The target, a DUF1830 domain-containing protein from an unclassified Pseudanabaena: MSKRCLCQYRNLERSVRVVRAASDKNCYIERSVFPQQYFVFWATRDTTLEVFSSLSAHLLLEDRISCDRLEVGEGDRDVF

The starting binder, a nanobody numbered sequentially along its chain: QVQLQESGGGLVAAGGSLRLSCAASGNVSSIFVMGWYRQAPGKERELVASIFRSGDIDYADSVKGRFTISRDNAKNTVYLAMASLKPEDTAVYYCAALTIPEGYPYIIDPNSMDYWGQGTQVTVSS

The two are predicted to dock like this:
């Protein structure tokens, strides 16, 4: 099994973003992330986070981010 | 469970400096963010500064350029260096932490914390 890592995404925009990712539980996770909020989740490094903006009743894909770029440190050396 | 212990508060003249410390113990490996909040009499508690496991740092606008948050991961301790202190900085300062258990995704608001210290008084005299 691929190793999971702790990942974070922060919405730096002035409007809401909707994010989608698959978790190790084989579920697609969809969450609204308001400005300055973090979405924190566990994923394999090759999982893709899709980031959407909302315009009226539509979601517009803005970015696709590999979770290896979202990794927050791991192991004992990253203990806070 | 996480325990937080603040130290370093006290009375200081305007323009002076103080350094607050917050030592974390217990299940510290689950901490994702630690920060400092303050509450002056008759006011709501407000974020002063926070530092994330990722190294990201947030400051309130009112303290930018005067306060510096930092951490020593070997000691599980977060510091708030306060310089150019003003009477308006007078408040009880609280250390706070948010933990993330494995297994579920979280949405984190920078103003949402799970654990709180008992607080340390900072008084800035004019």
């Amino acid at each position: 099994m691929s190793k999971r890592c702790l990942c974070q995404y922060r919405n730096l925009e002035r409007s809401v973003r909707v994010v989608r990712a698959a978790s190790d539980k084989n579920c697609y996770i969809e969450r609204s992330v308001f400005p300055q909020q973090y979405f924190v989740f566990w994923a394999t490094r090759d999982t893709t986070l899709e980031v959407f903006s909302s315009l009226s009743a539509h979601l517009l894909l803005e970015d696709r981010i590999s979770c290896d770029r979202l990794e927050v440190g791991e192991g004992d050396r990253d203990v806070f | 469970q996480v325990q937080l212990q603040e130290s370093g508060g006290g009375l200081v003249a305007a323009g002076g400096s103080l350094r607050l410390s917050c030592a974390a113990s217990g299940n510290v490996s689950s901490i994702f963010v630690m920060g400092w909040y303050r509450q002056a009499p008759g006011k709501e508690r407000e974020l002063v500064a926070s530092i994330f496991r990722s190294g990201d740092i947030d400051y309130a606008d009112s303290v930018k350029g005067r306060f510096t948050i930092s951490r020593d991961n070997a000691k599980n301790t977060v510091y708030l260096a306060m310089a150019s202190l003003k009477p308006e900085d007078t408040a009880v300062y609280y250390c706070a932490a948010l933990t993330i258990p494995e297994g579920y995704p979280y949405i984190i608001d920078p103003n949402s914390m799970d654990y709180w210290g008992q607080g340390t008084q900072v008084t800035v005299s004019s």

The site spans target strands carrying Leu6, Gln8, Arg10 and Gln37 through Trp42, plus loop residues including Val72 and Phe80. All three binding loops of the nanobody, CDR1 to CDR3, reach it. Every structure and binding effect here comes from computation, not experiment. Mutations are always in the binder, and each variant is built from and compared with the current lead, initially the starting design.

What happens with Phe32Tyr and Tyr106Arg? In CDR1, Phe32 rests against target Leu6, Gln8, Val40 and Val72; in CDR3, Tyr106 forms a backbone hydrogen bond with target Val40.

Prediction: A large gain, making this variant the current lead. Tyr32 keeps the ring's contacts and adds a hydrogen bond to Gln8, while Arg106 preserves the backbone bond. The added hydroxyl plausibly helps, though neither mutation is tested alone.

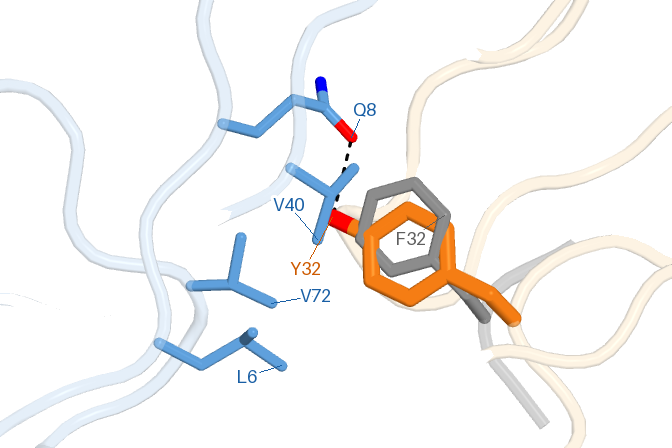
Phe32Tyr, with the old side chain gray, the new one orange, and target Leu6, Gln8, Val40 and Val72 blue. In every panel, a dashed line is a polar contact in that particular model; the discussion ignores those that don't recur across predictions.

How do Tyr32Val and Phe52Met fare? Tyr32 holds the contacts just described, and CDR2's Phe52 lies against target Tyr38.

Prediction: Binding is predicted to weaken sharply. Val32 reaches only Leu6, probably being too short to replace the ring. Met52 touches target Gln8 and Tyr38, but binder Asp58 loses its salt bridge to target Arg10.

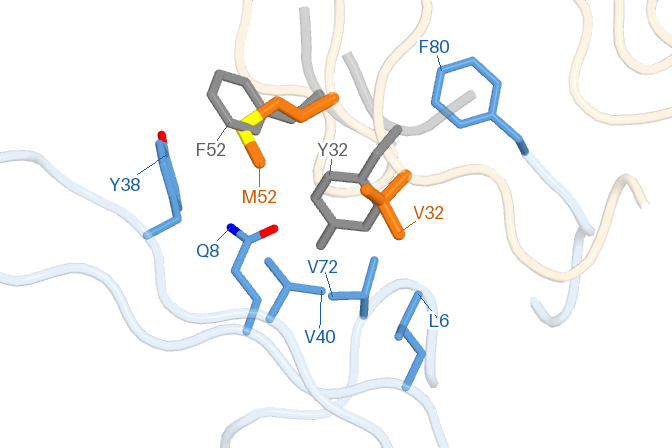
Tyr32Val and Phe52Met near target Leu6, Gln8, Tyr38, Val40 and Val72.

What about Arg53Lys and Asp56Glu in CDR2? Arg53 touches target Val72 and Phe80 and bonds to the Asp76 backbone; Asp56 hydrogen-bonds to target Gln8 and touches Tyr38.

Prediction: Essentially no change, so the lead stays. Lys53 keeps the nonpolar contacts, and Glu56 bonds to Tyr38 and takes over the Arg10 salt bridge from binder Asp58. These charge-preserving swaps seem to trade comparable interactions.

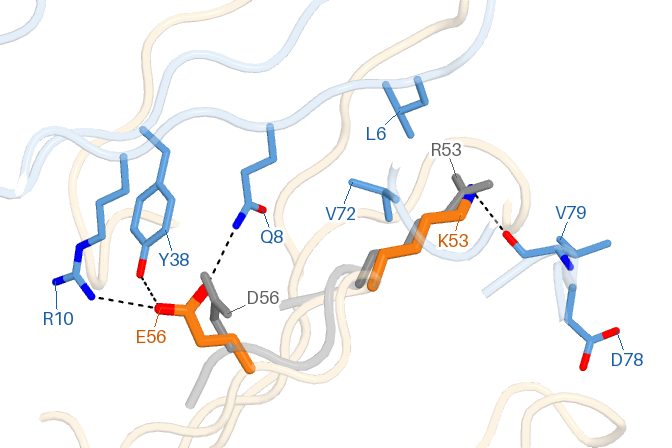
Arg53Lys and Asp56Glu near target Gln8, Arg10, Tyr38 and Val72.

What follows from Gly103Leu and Ile108Met in CDR3? Gly103 grazes target Trp42; Ile108 pairs its backbone with target Tyr38 and nestles against Tyr38 and Val40.

Prediction: A large predicted loss. The variant cannot be placed reliably, so its contacts offer no explanation. Losing either glycine's flexibility or isoleucine's shape might unsettle the loop.

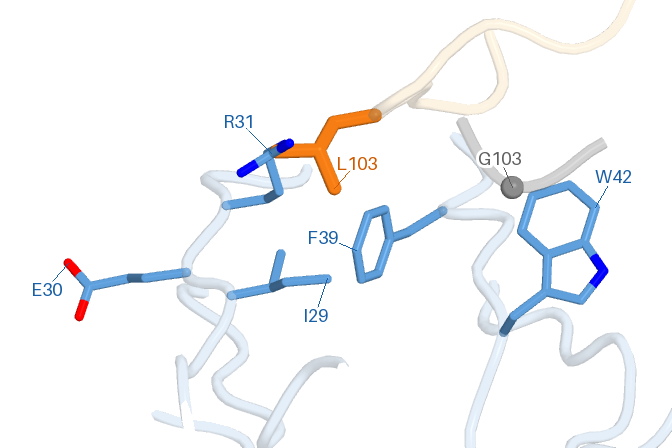
Gly103Leu overlaid on the earlier design's pose, with target Ile29, Arg31, Phe39 and Trp42.

How does CDR3 respond to Ile100Lys and Tyr104Arg? Ile100 leans on target Val40 and Trp42, while Tyr104 only brushes Trp42.

Prediction: Predicted binding falls steeply, and the pose is uncertain. A charge beside those nonpolar residues could be costly, but either mutation may be responsible.

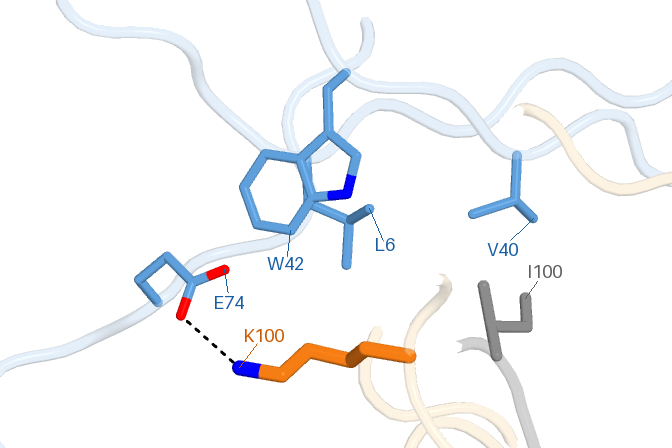
Ile100Lys with target Leu6, Val40, Trp42 and Glu74.

What do Ile51Lys and Ile100Thr do? CDR2's Ile51 skims target Phe80, and Ile100 contacts target Val40 and Trp42.

Prediction: About even, and neither is kept. Lys51 forms a salt bridge with target Asp78, while Thr100 retains only Val40, and the binder's framework loses contacts with Phe80. Gains and losses may cancel.

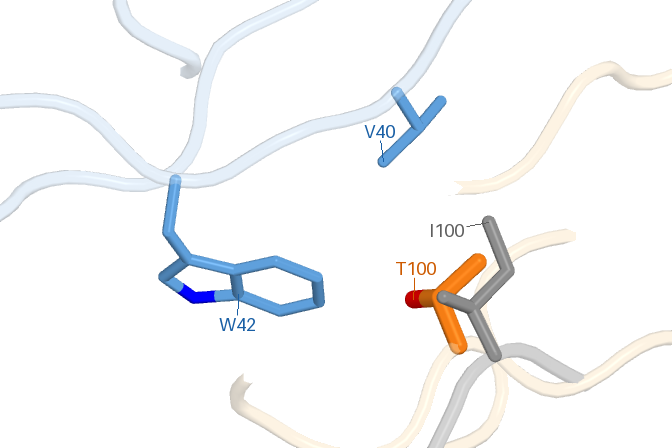
Ile100Thr with target Val40 and Trp42.

Where do Glu102Trp and Ile108Leu leave the design? CDR3's Glu102 lightly touches target Trp42, and Ile108 sits along target Tyr38 and Val40.

Prediction: The pair is predicted to weaken binding greatly. Yet Trp102 meets target Arg4, Trp42 and Ala43, and Leu108 keeps isoleucine's interactions. The contacts do not explain this result.

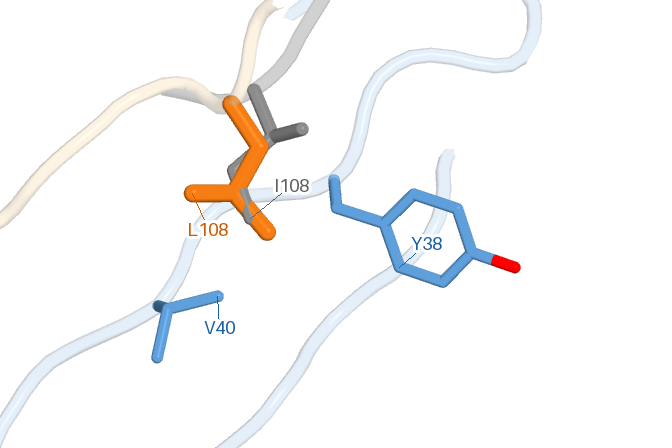
Ile108Leu with target Tyr38 and Val40.

What is the effect of Tyr32Met and Ser54Ala? Both Tyr32 and CDR2's Ser54 hydrogen-bond to target Gln8 and touch Val72.

Prediction: A heavy predicted loss. Met32 retains only target Leu6 and Val40, and Ala54 only Val72. Removing these hydroxyls strips Gln8 of partners, a likely cause.

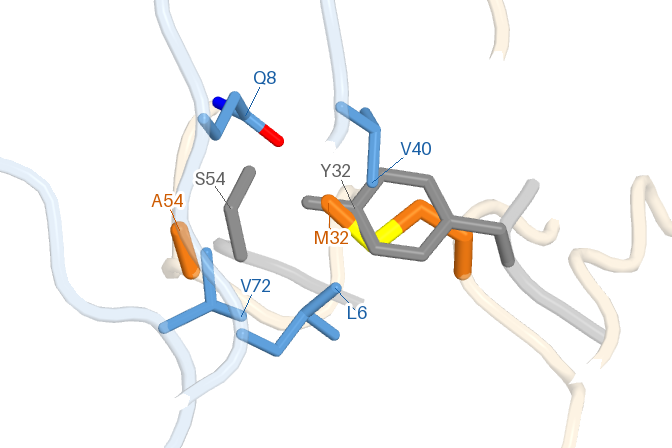
Tyr32Met and Ser54Ala with target Leu6, Gln8, Val40 and Val72.

How do Ser54Ile and Tyr104Phe compare with the lead? Ser54 bonds to target Gln8 beside Val72; Tyr104 just reaches target Trp42.

Prediction: Much weaker predicted binding. Ile54 touches Gln8 and Val72 without hydrogen bonding, and Phe104 has no lasting contact. Binder Asp56 and Asp58 also lose their bonds to target Gln8 and Arg10, suggesting a disturbed polar network.

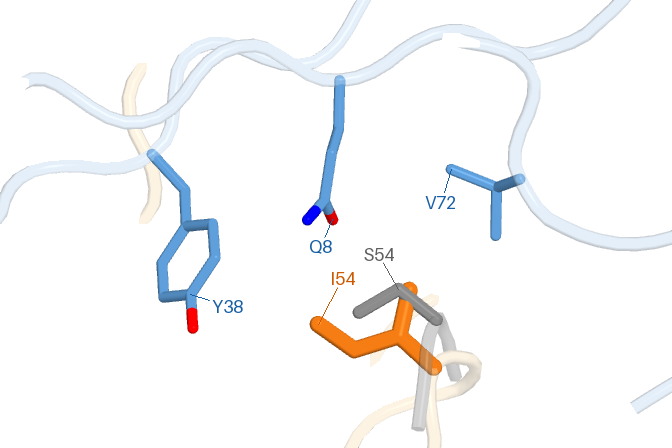
Ser54Ile with target Gln8, Tyr38 and Val72.

What comes of Tyr32Gly and Gly103Met? Tyr32 spans target Leu6, Gln8, Val40 and Val72, whereas Gly103 hardly meets target Trp42.

Prediction: The predicted loss is large. Gly32 merely brushes target Leu6 and Phe80, and Met103 finds target Lys25. New contacts, including some from binder Ile100, apparently cannot make up for the missing ring.

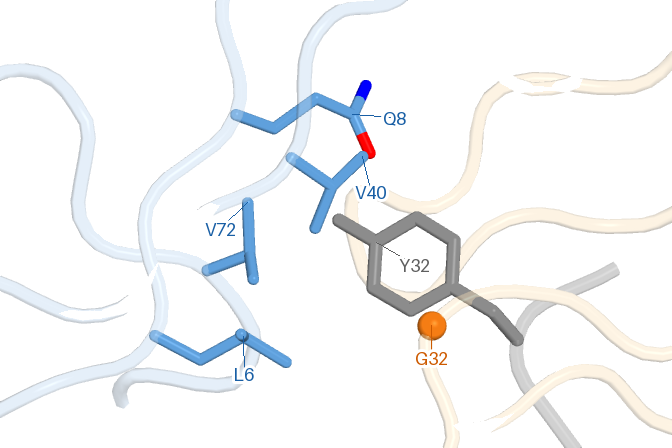
Tyr32Gly with target Leu6, Gln8, Val40 and Val72.

What results from Asp58Asn and Tyr104Ser? CDR2's Asp58 forms the salt bridge with target Arg10, and Tyr104 grazes target Trp42.

Prediction: A clear predicted loss. Neither new residue holds a contact, and binder Ser54 and Asp56 release target Gln8. Neutral asparagine cannot form the salt bridge, which may steady CDR2.

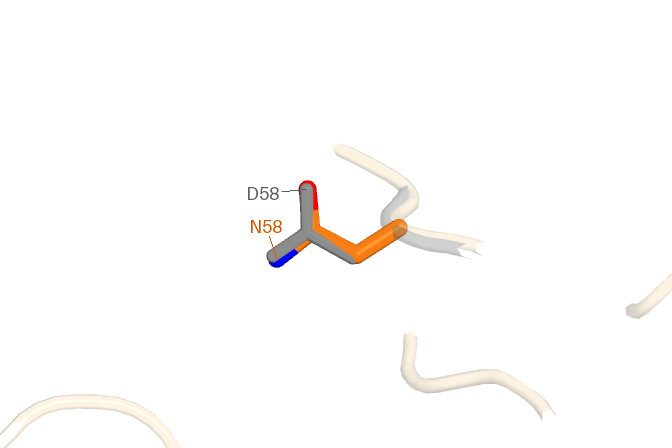
Asp58Asn, with the old binder overlaid on the new pose and no target residue near enough to draw.

What do Asp56Lys and Ile108Asn bring? Asp56 bonds to target Gln8 and touches Tyr38; Ile108 pairs with the Tyr38 backbone and contacts target Val40.

Prediction: Binding is predicted to weaken drastically. Both positions disengage, and the nanobody shifts, making new framework contacts. Lysine may repel target Arg10, and polar asparagine may suit Val40 poorly.

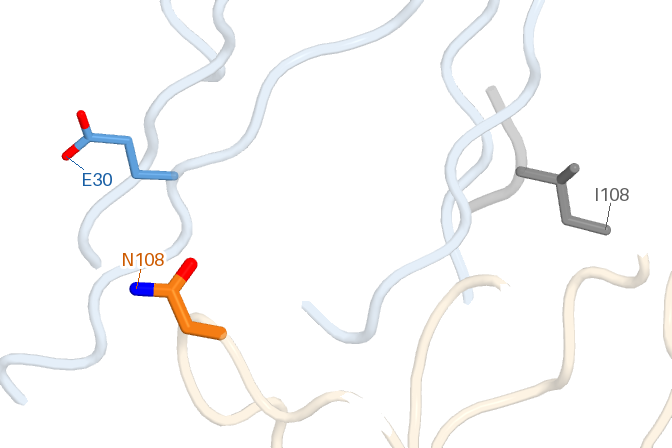
Ile108Asn near target Glu30, with the old binder overlaid on the new pose.

How do Asp58Ser and Pro110Glu play out? Asp58 pairs with target Arg10, and CDR3's Pro110 skims target Gln36.

Prediction: Predicted binding is plainly weaker. Glu110 reaches target Tyr38, but Ser58 makes no stable contact, and binder Ser54 and Asp56 again lose target Gln8. The recurrence suggests that Asp58 supports its neighbours.

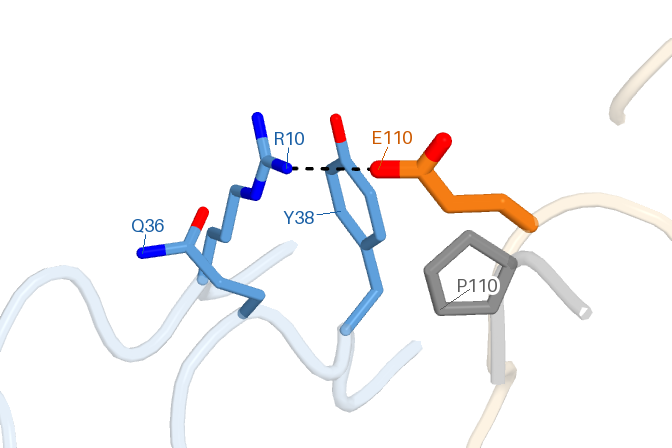
Pro110Glu with target Arg10, Gln36 and Tyr38.

What happens with Ile100Val and Pro101Gly in CDR3? Ile100 contacts target Val40 and Trp42, and Pro101 brushes Trp42.

Prediction: No appreciable change, and the lead stands. Val100 keeps Trp42 but loses Val40, while Gly101 remains peripheral. A smaller branched residue seems adequate at position 100.

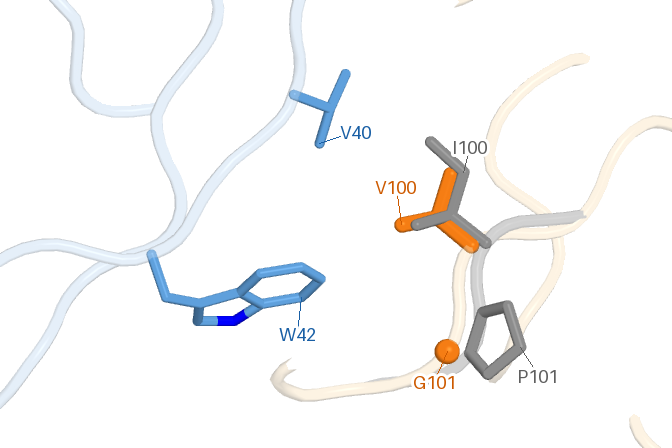
Ile100Val and Pro101Gly with target Val40 and Trp42.

What about Pro101Ser and Pro110Ala? These CDR3 prolines lightly touch target Trp42 and Gln36, respectively.

Prediction: The pair is predicted to strengthen binding clearly and becomes the current lead. Ser101 still only grazes Trp42, and Ala110 makes no lasting contact. Elsewhere, binder Asp58 and Asp109 gain hydrogen bonds to target Tyr38 and Gln37, respectively, and Ile100 reaches target Leu6. Removing rigid prolines may let the loop settle, though their separate effects are unknown.

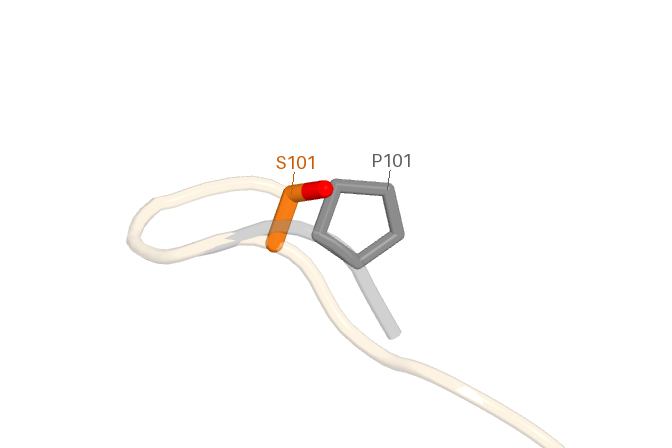
Pro101Ser, with no target residue near enough to draw.

How do Ser29Lys and Arg106Asp fare? CDR1's Ser29 skims target Phe80, and Arg106 forms the backbone bond with target Val40.

Prediction: A distinct predicted loss, so neither is kept. Lys29 grazes target Val79 and Asp106 preserves the backbone bond, while binder Asp56 replaces Asp58 in bonding to target Tyr38. Charge changes might matter, but the contacts give no clear cause.

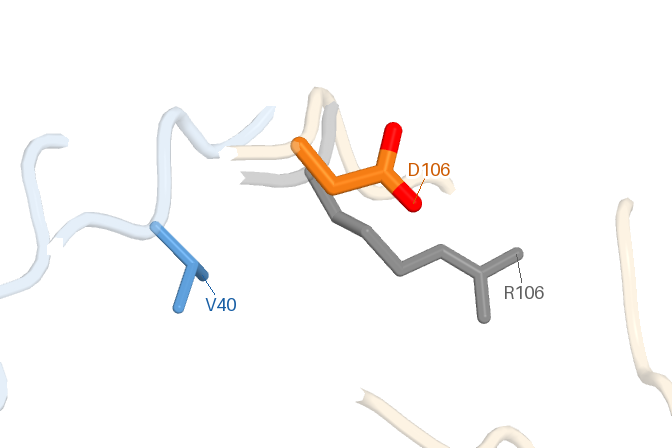
Arg106Asp with target Val40.

The best design overall carries Phe32Tyr, Pro101Ser, Tyr106Arg and Pro110Ala, with a large predicted gain over the start and a confidently modelled interface: QVQLQESGGGLVAAGGSLRLSCAASGNVSSIYVMGWYRQAPGKERELVASIFRSGDIDYADSVKGRFTISRDNAKNTVYLAMASLKPEDTAVYYCAALTISEGYPRIIDANSMDYWGQGTQVTVSS

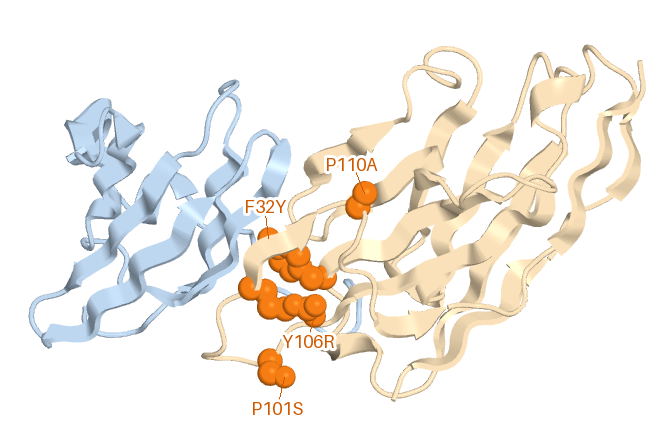
The final complex, with the target pale blue, the binder pale orange and side chains that differ from the start as orange spheres.

Against this target, the predictions favor tyrosine at binder position 32, covering target Leu6, Val40 and Val72 while bonding to Gln8. In CDR2, they favor small, polar Ser54 beside target Gln8, an acidic residue at 56, and Asp58 facing target Arg10. In CDR3, they favor backbone pairing from Arg106 and Ile108 to target Val40 and Tyr38, an uncharged branched residue at 100, and serine and alanine together at 101 and 110. Binder Ile31, Met34 and the framework cover target Phe80, while Pro105 and Ile107 cover target Phe39.

Because mutations came in pairs, the cautions are tentative. The predictions disfavor removing the ring at 32, the hydroxyl at 54 or the charge at 58, placing lysine at 56 or 100, enlarging Gly103, and replacing Tyr104 or Ile108.